Fitting a minibinder to a Campylobacter reductase

A tyrosine with a proline beside it marks a strand of this target, the NADPH-dependent 7-cyano-7-deazaguanine reductase from Campylobacter. Our 82-residue minibinder lays two helices across that strand and its surroundings. Every structure and outcome here is computed, and none is measured.

Target sequence: MRYGEKEIKEFDVENMEVWPNDAKNDYVIKITLPEFMCCCPRSGYPDFATIYLEYIPNKLVVELKAIKLYINTFMYRNVSHEASINEIYNTLKEKLDPKWIKVVGDFNPRGNVHTVIECRSDLVVPQ

Starting binder: SNEYDDEEFQEFLREFARSMSRMYERFEEEGGDEDLYLEVLVKLKALREIAKRYVDDPEEYREFMDLADEYEEKFEELYRRN

Structure prediction before any mutation:
């Protein structure tokens, strides 16, 4: 899938390309997406971040151009740091059905505040 | 529409320049990959649309648009060279 404005604006997660995982061993796939951008829901100005995706595949491996296209759909979104990373996490968890997944959004500082959002499938909330 | 102060605009310019510089370095390393070039163009178009909507000060708007034009020219020149 080629990059283009139309493809980004019309991207449908249901069509995100995936491949079979034929490996016999468990392994971790680590993907860094350094040019994440979304728009602040209050001001409209861009928030810039690096997305770190790590997962242990079950049956499916995501195609790299598809994940790049998906992430670029956020350029046009007015969405908070927390909401964007949680949406990405939930979407990829559902699409890939991995044995384990972590999505981290490391947002560039804004107003002297540095936000890092980490979603993990093994996160346990103390009782 | 949203209001903007000078500090927020300057943060935007710094982050924009950082992003463009990272993509330019990557573009140089990868030899002018067409998919990366198209990604840059889409990002520049999105940022121009955002600036048109949210940057109220005409001088700040012009400053951003001039910088965006400068980067677009740099990327186009490097792409043609490869």
């Amino acid at each position: 899938m080629r990059y283009g404005e139309k493809e980004i604006k019309e991207f449908d997660v249901e069509n995100m390309e995936v491949w079979p995982n034929d490996a016999k061993n468990d392994y971790v796939i680590k993907i860094t997406l350094p040019e994440f951008m979304c728009c602040c829901p209050r001001s409209g100005y861009p928030d810039f971040a690096t997305i770190y995706l790590e997962y242990i595949p079950n049956k499916l491996v995501v195609e790299l151009k598809a994940i790049k296209l998906y992430i670029n759909t956020f350029m046009y979104r007015n969405v908070s740091h927390e909401a964007s990373i949680n949406e990405i996490y939930n979407t990829l968890k559902e699409k890939l059905d991995p044995k384990w997944i972590k999505v981290v959004g490391d947002f560039n500082p804004r107003g002297n505040v540095h936000t890092v959002i980490e979603c993990r499938s093994d996160l346990v909330v103390p009782q | 529409s949203n209001e903007y102060d000078d500090e927020e605009f300057q943060e935007f310019l710094r982050e924009f320049a950082r992003s463009m510089s990272r993509m330019y370095e990557r573009f140089e390393e990868e030899g002018g990959d067409e998919d990366l070039y198209l990604e840059v163009l889409v990002k520049l178009k999105a940022l121009r649309e955002i600036a048109k909507r949210y940057v109220d000060d005409p001088e700040e708007y012009r400053e951003f648009m001039d910088l965006a034009d400068e980067y677009e020219e740099k990327f186009e020149e490097l792409y043609r060279r490869n």

Each round tests swaps in the binder against the running best, initially the starting design.

1. Q: Do Phe12→Trp and Glu15→Asp reduce predicted binding? On the binder's first helix, Phe12 rests against target Tyr45 and Pro46, while Glu15 meets target Phe48 and hydrogen-bonds to Asn108. A: No, predicted binding holds. Both replacements keep those contacts, probably because they preserve the aromatic and acidic chemistry. The starting design stays.

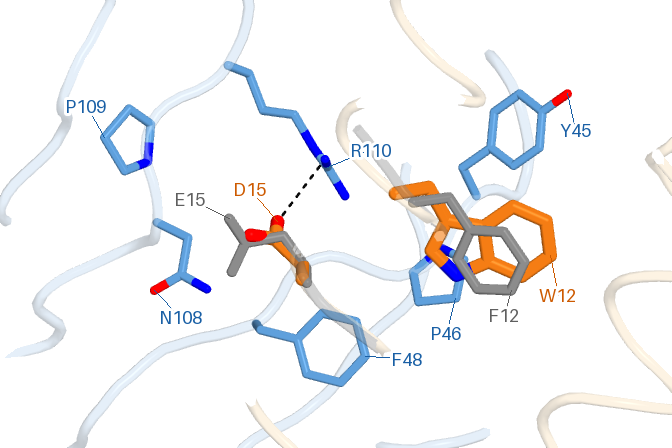
Phe12→Trp and Glu15→Asp near target Tyr45, Pro46, Phe48 and Asn108, with old side chains gray, new ones orange and target residues blue. In every panel, a dashed line is a polar contact in that particular model; the text follows the consensus of the predictions, so the two can differ.

2. Q: Is Tyr4→Phe predicted to outperform the running best? Tyr4, early in the first helix, leans on target Tyr45. A: No, they perform alike. Phenylalanine touches Tyr45 and Pro46, so the hydroxyl seems dispensable. The swap is not kept.

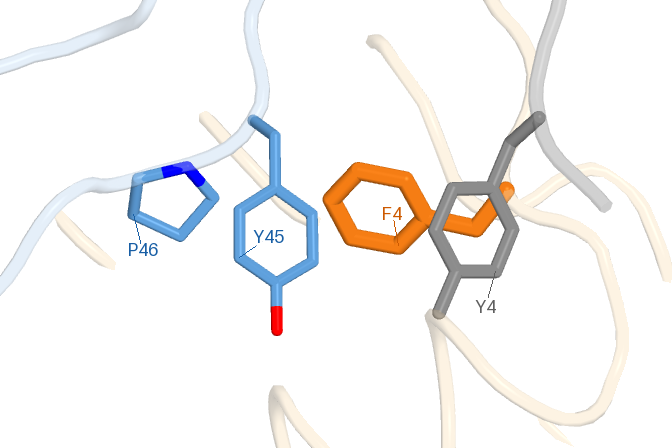
Tyr4→Phe beside target Tyr45 and Pro46.

3. Q: With Phe9→Asn and Val55→Ala, is the binder expected to bind less or more avidly? Phe9, on the first helix, only grazes target Tyr45, while Val55 meets it from a loop. A: Less avidly, and the pair is dropped. The binder cannot be placed reliably, so new contacts are unknown. Both swaps remove hydrophobic bulk, and either could be responsible.

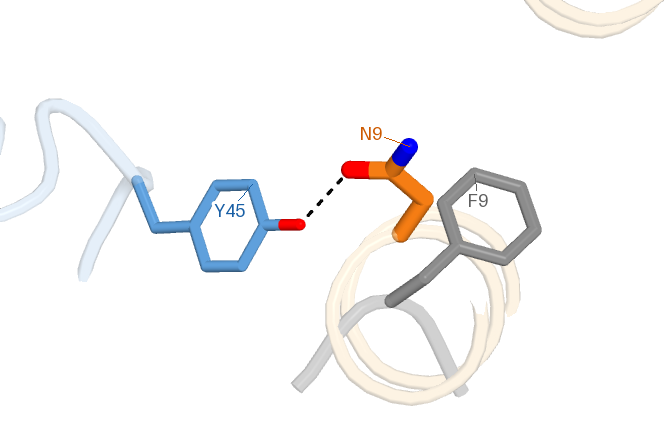
Phe9→Asn near target Tyr45.

4. Q: What's the predicted binding outcome of Glu49→Gln and Ile50→Leu? On the second helix, Glu49 sits near the like charge of target Glu5, and Ile50 nestles against target Cys39 and Pro46. A: A large reduction, so neither stays. Again the complex is too uncertain to read. Removing a repulsion sounds harmless, which casts suspicion on leucine's different branching, but the swaps are not separated.

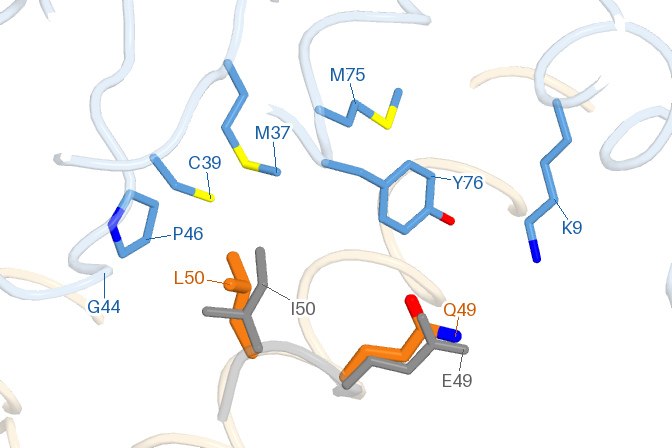
Glu49→Gln and Ile50→Leu with target Met37, Cys39, Pro46 and Tyr76.

5. Q: Do Ser19→Arg and Ala46→Val weaken the modelled interaction? Ser19, on the first helix, hydrogen-bonds to target Glu35 and touches Phe48. Ala46, on the second, meets target Tyr76. A: No, the modelled interaction tightens, and both join the running best. Arginine forms a salt bridge with Glu35, hydrogen-bonds to target Asn108 and the Pro34 backbone, and lies against Phe48 and Ala49. Valine reaches target Met37 and Met75 as well as Tyr76. Both plausibly fill unused space, though their shares of the gain are unknown.

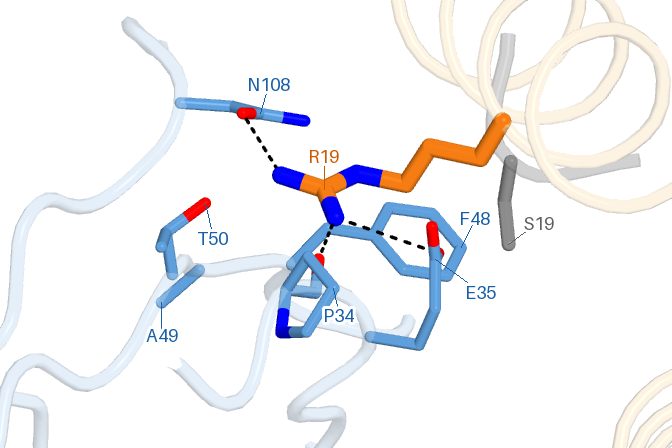
Ser19→Arg among target Pro34, Glu35, Phe48, Ala49 and Asn108.

6. Q: Do Arg22→Leu and Leu47→Ile reduce predicted binding? Arg22, on the first helix, bonds to target Glu35 and the Pro34 backbone. Leu47, on the second, covers target Met37 and Pro46. A: Yes, they reduce it and are discarded. Leu22 finds no lasting partner, Ile47 misses Pro46, and binder Arg19 loses its salt bridge. Either the polar or the hydrophobic losses could be to blame.

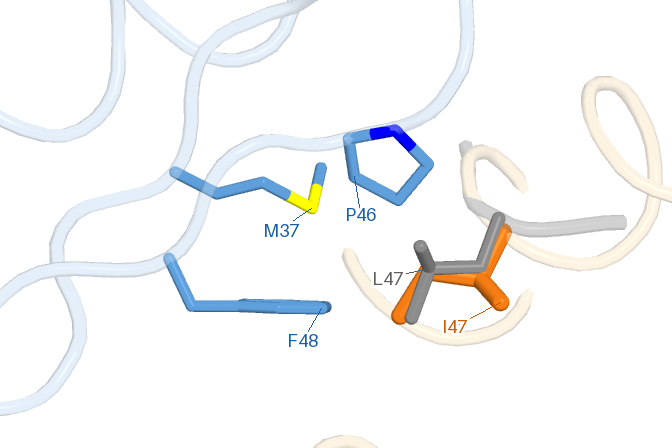
Leu47→Ile near target Met37, Pro46 and Phe48.

7. Q: Is Glu15→Gln predicted to outperform the running best? Glu15 touches target Phe48 and hydrogen-bonds to Asn108. A: No, they perform alike, and Glu15 stays. Glutamine touches both residues without the hydrogen bond, suggesting that neither that bond nor the negative charge is essential.

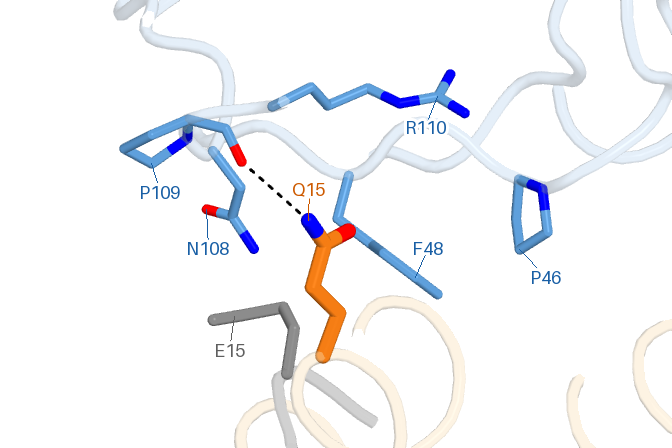
Glu15→Gln near target Phe48 and Asn108.

8. Q: With Glu15→Arg and Leu47→Phe, is binding expected to be less or more avid? Glu15 sits against target Phe48 and Asn108, and Leu47 against target Met37 and Pro46. A: Less avid, so both go. Phe47 keeps leucine's contacts and adds Phe48. Arg15 bonds to the target's Pro109 backbone but approaches the positive Arg110, while binder Arg19 loses hydrogen bonds. Repulsion is a plausible cause, though the larger ring may contribute.

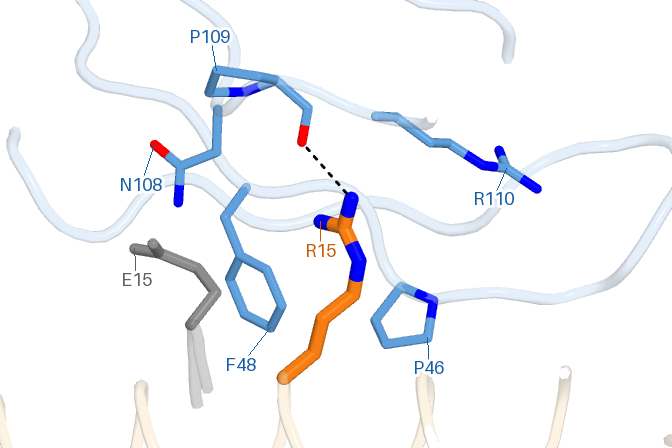
Glu15→Arg near target Phe48, Asn108, Pro109 and Arg110.

9. Q: What's the predicted binding outcome of Glu15→Gln with Met23→Arg? Glu15 meets target Phe48 and Asn108, while Met23, farther along the same helix, touches target Glu35. A: No meaningful shift, and neither is kept. Gln15 bonds to the target's Pro109 backbone. Arg23 gains a salt bridge to Glu35 as binder Arg19 loses its own, so the arginines may simply trade roles.

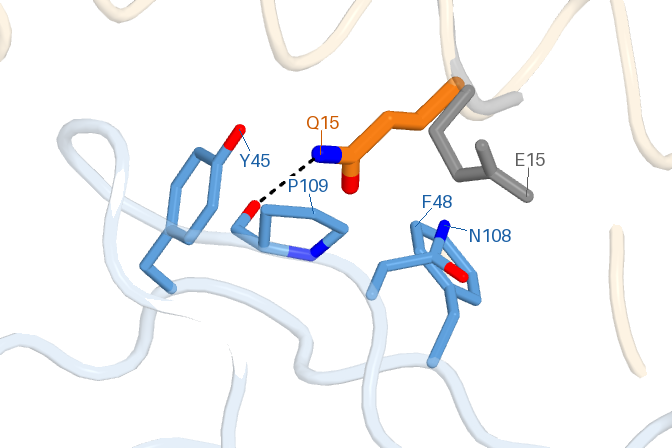
Glu15→Gln near target Phe48, Asn108 and Pro109.

10. Q: Does Leu47→Ile alone weaken the modelled interaction? Leu47 spans target Met37 and Pro46. A: Yes, it weakens it, and leucine stays. Isoleucine again touches only Met37. Branching nearer the backbone probably leaves it short of Pro46, and this swap could account for the loss in round 6.

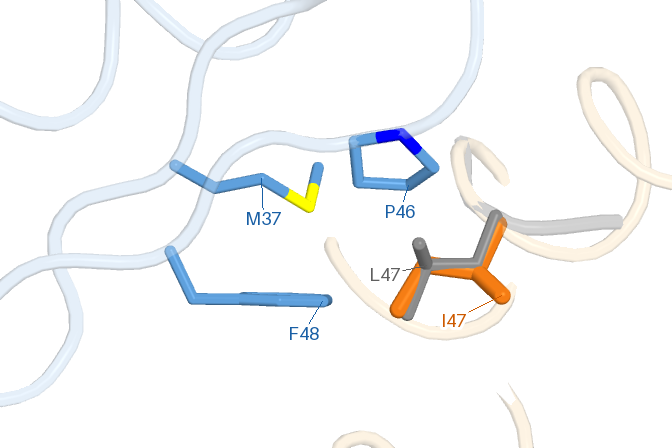
Leu47→Ile against target Met37, Pro46 and Phe48.

11. Q: Does Tyr54→Gln reduce predicted binding? Tyr54, at the end of the second helix, rests on target Ser43 and Gly44. A: No, it increases it, and Gln54 enters the running best. Glutamine hydrogen-bonds to the Ser43 backbone and lies against Gly44 and target Tyr45. A slim, flexible amide seems to suit this exposed backbone better than a ring.

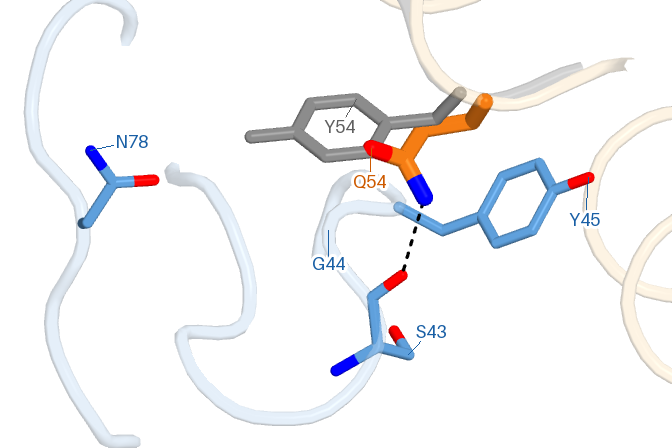
Tyr54→Gln beside target Ser43, Gly44 and Tyr45.

12. Q: Are Glu15→Gln and Val42→Leu predicted to outperform the running best? Glu15 meets target Phe48 and Asn108. Val42, on the second helix, fits against target Gly4, Glu5 and Met75. A: No, they underperform and are dropped. Gln15 keeps its neighbors and bonds to the target's Pro109 backbone. Leu42 trades Gly4 for target Tyr3, and binder Lys45 no longer lies against Glu5. Since Gln15 is neutral in earlier rounds, leucine's bulk is the likelier problem.

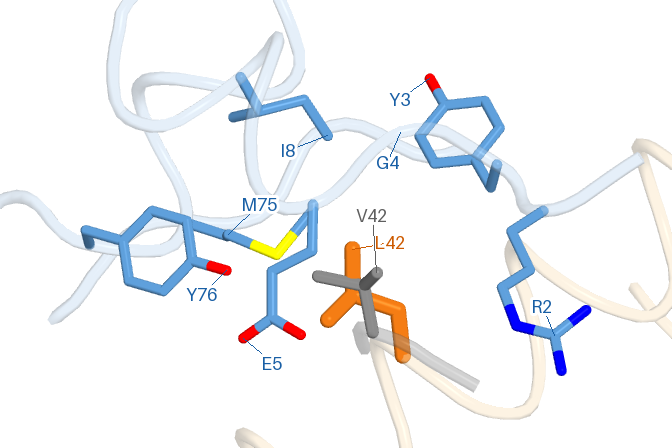
Val42→Leu among target Tyr3, Gly4, Glu5 and Met75.

13. Q: With Phe9→Ile, is the binder expected to bind less or more avidly? Phe9 only brushes target Tyr45. A: Far less avidly, so Phe9 stays. Isoleucine actually makes fuller contact with Tyr45, but binder Val55 loses touch with that ring and Gln54 loses its hydrogen bond. Phe9 may brace the binder's own helices, which would also fit round 3.

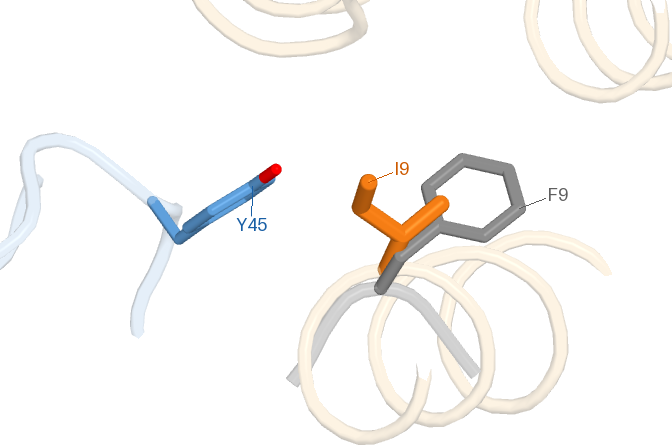
Phe9→Ile near target Tyr45.

14. Q: What's the predicted binding outcome of Glu39→Leu? Glu39, on the second helix, forms a salt bridge with target Lys68. A: No meaningful shift, and the swap is set aside. Leucine touches target Tyr3 and Asn72, perhaps offsetting the lost bridge and the polar bonds that binder Arg19 and Gln54 give up.

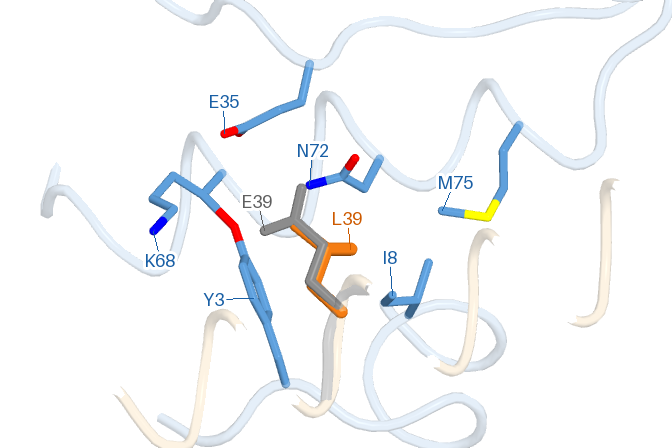
Glu39→Leu near target Tyr3, Lys68 and Asn72.

15. Q: Do Phe16→Met and Val42→Leu weaken the modelled interaction? Phe16, on the first helix, has no consistent target partner. Val42 meets target Gly4, Glu5 and Met75. A: Yes, they weaken it, and both go. Met16 also stays clear of the target. Leu42 gains target Ile8 but loses Gly4, and binder Leu38 and Lys45 shed contacts. The echo of round 12 suggests crowding, though Met16 could matter internally.

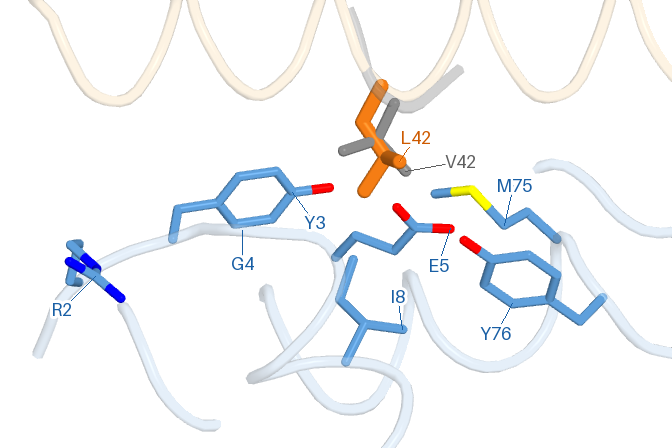
Val42→Leu among target Gly4, Glu5, Ile8 and Met75.

16. Q: Do Glu11→Ile and Lys45→Glu reduce predicted binding? Glu11, on the first helix, hydrogen-bonds to the target's Gly111 backbone. Lys45, on the second, forms a salt bridge with target Glu5. A: Yes, they reduce it and are discarded. Ile11 makes no lasting contact, and Glu45 only skims target Arg2 and Glu5. Replacing an attractive charge with a like one probably hurts, but the lost hydrogen bond may too.

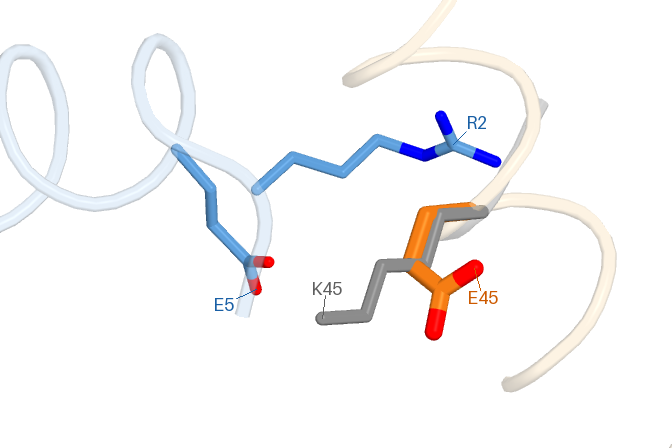
Lys45→Glu near target Arg2 and Glu5.

17. Q: Are Glu39→Leu and Lys43→Gln predicted to outperform the running best? Glu39 pairs with target Lys68. Lys43, a helical turn away, bonds to the target's Glu35 backbone and touches Met75. A: Yes, they outperform it, and both are kept. Leu39 meets Glu35 and target Asn72, while Gln43 keeps lysine's contacts and adds target Met37. Binder Arg19 trades its salt bridge for bonds to the target's Glu35 and Phe36 backbone. Leu39 alone is neutral, so the gain likely comes from Gln43 or the combination.

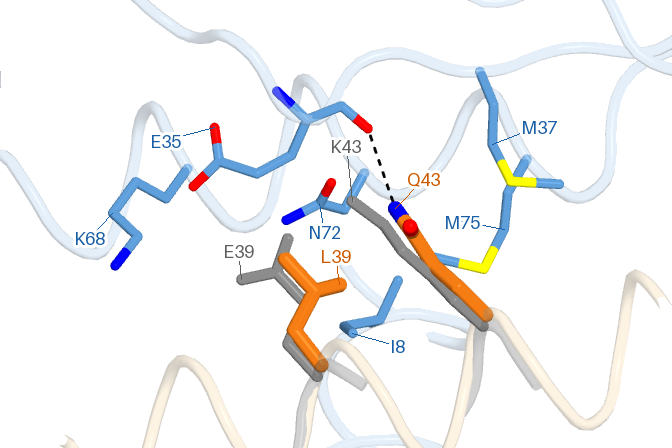
Glu39→Leu and Lys43→Gln near target Glu35, Met37, Lys68, Asn72 and Met75.

The best design overall carries Ser19→Arg, Glu39→Leu, Lys43→Gln, Ala46→Val and Tyr54→Gln. It is predicted to bind far better than the start, with a confidently modelled interface.

Final binder: SNEYDDEEFQEFLREFARRMSRMYERFEEEGGDEDLYLLVLVQLKVLREIAKRQVDDPEEYREFMDLADEYEEKFEELYRRN

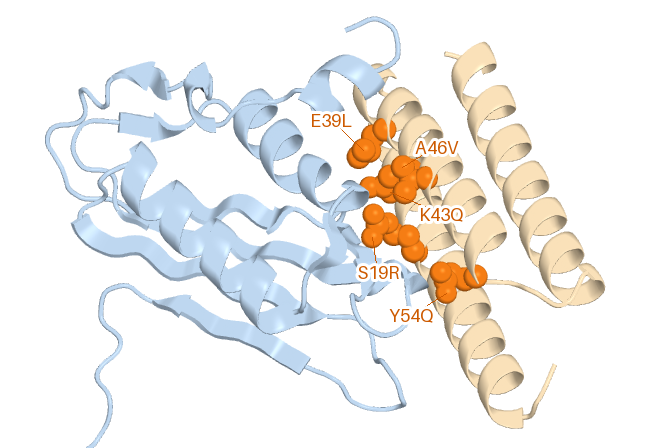
The final complex, with the target pale blue, the binder pale orange and side chains that differ from the start as orange spheres.

What does this target want? The predictions favor closely fitted hydrophobic side chains at the center: an aromatic at binder position 12 over target Tyr45 and Pro46, binder Leu47 and Ile50 along target Met37, Cys39 and Pro46, and valines at binder positions 42 and 46 against target Met75. Binder Phe9 is worth keeping despite its slight contact.

Around that center, they favor binder Arg19 and Gln43 reaching the backbone at target Glu35, Gln54 beside target Gly44, and Lys45 opposite target Glu5, though only Gln54 is tested alone. Binder position 15 tolerates an acid or an amide, and position 39 glutamate or leucine.

The predictions disfavor isoleucine at binder positions 9 and 47. On evidence from paired swaps, they also disfavor leucine at 42 and like charges facing target Arg110 or Glu5.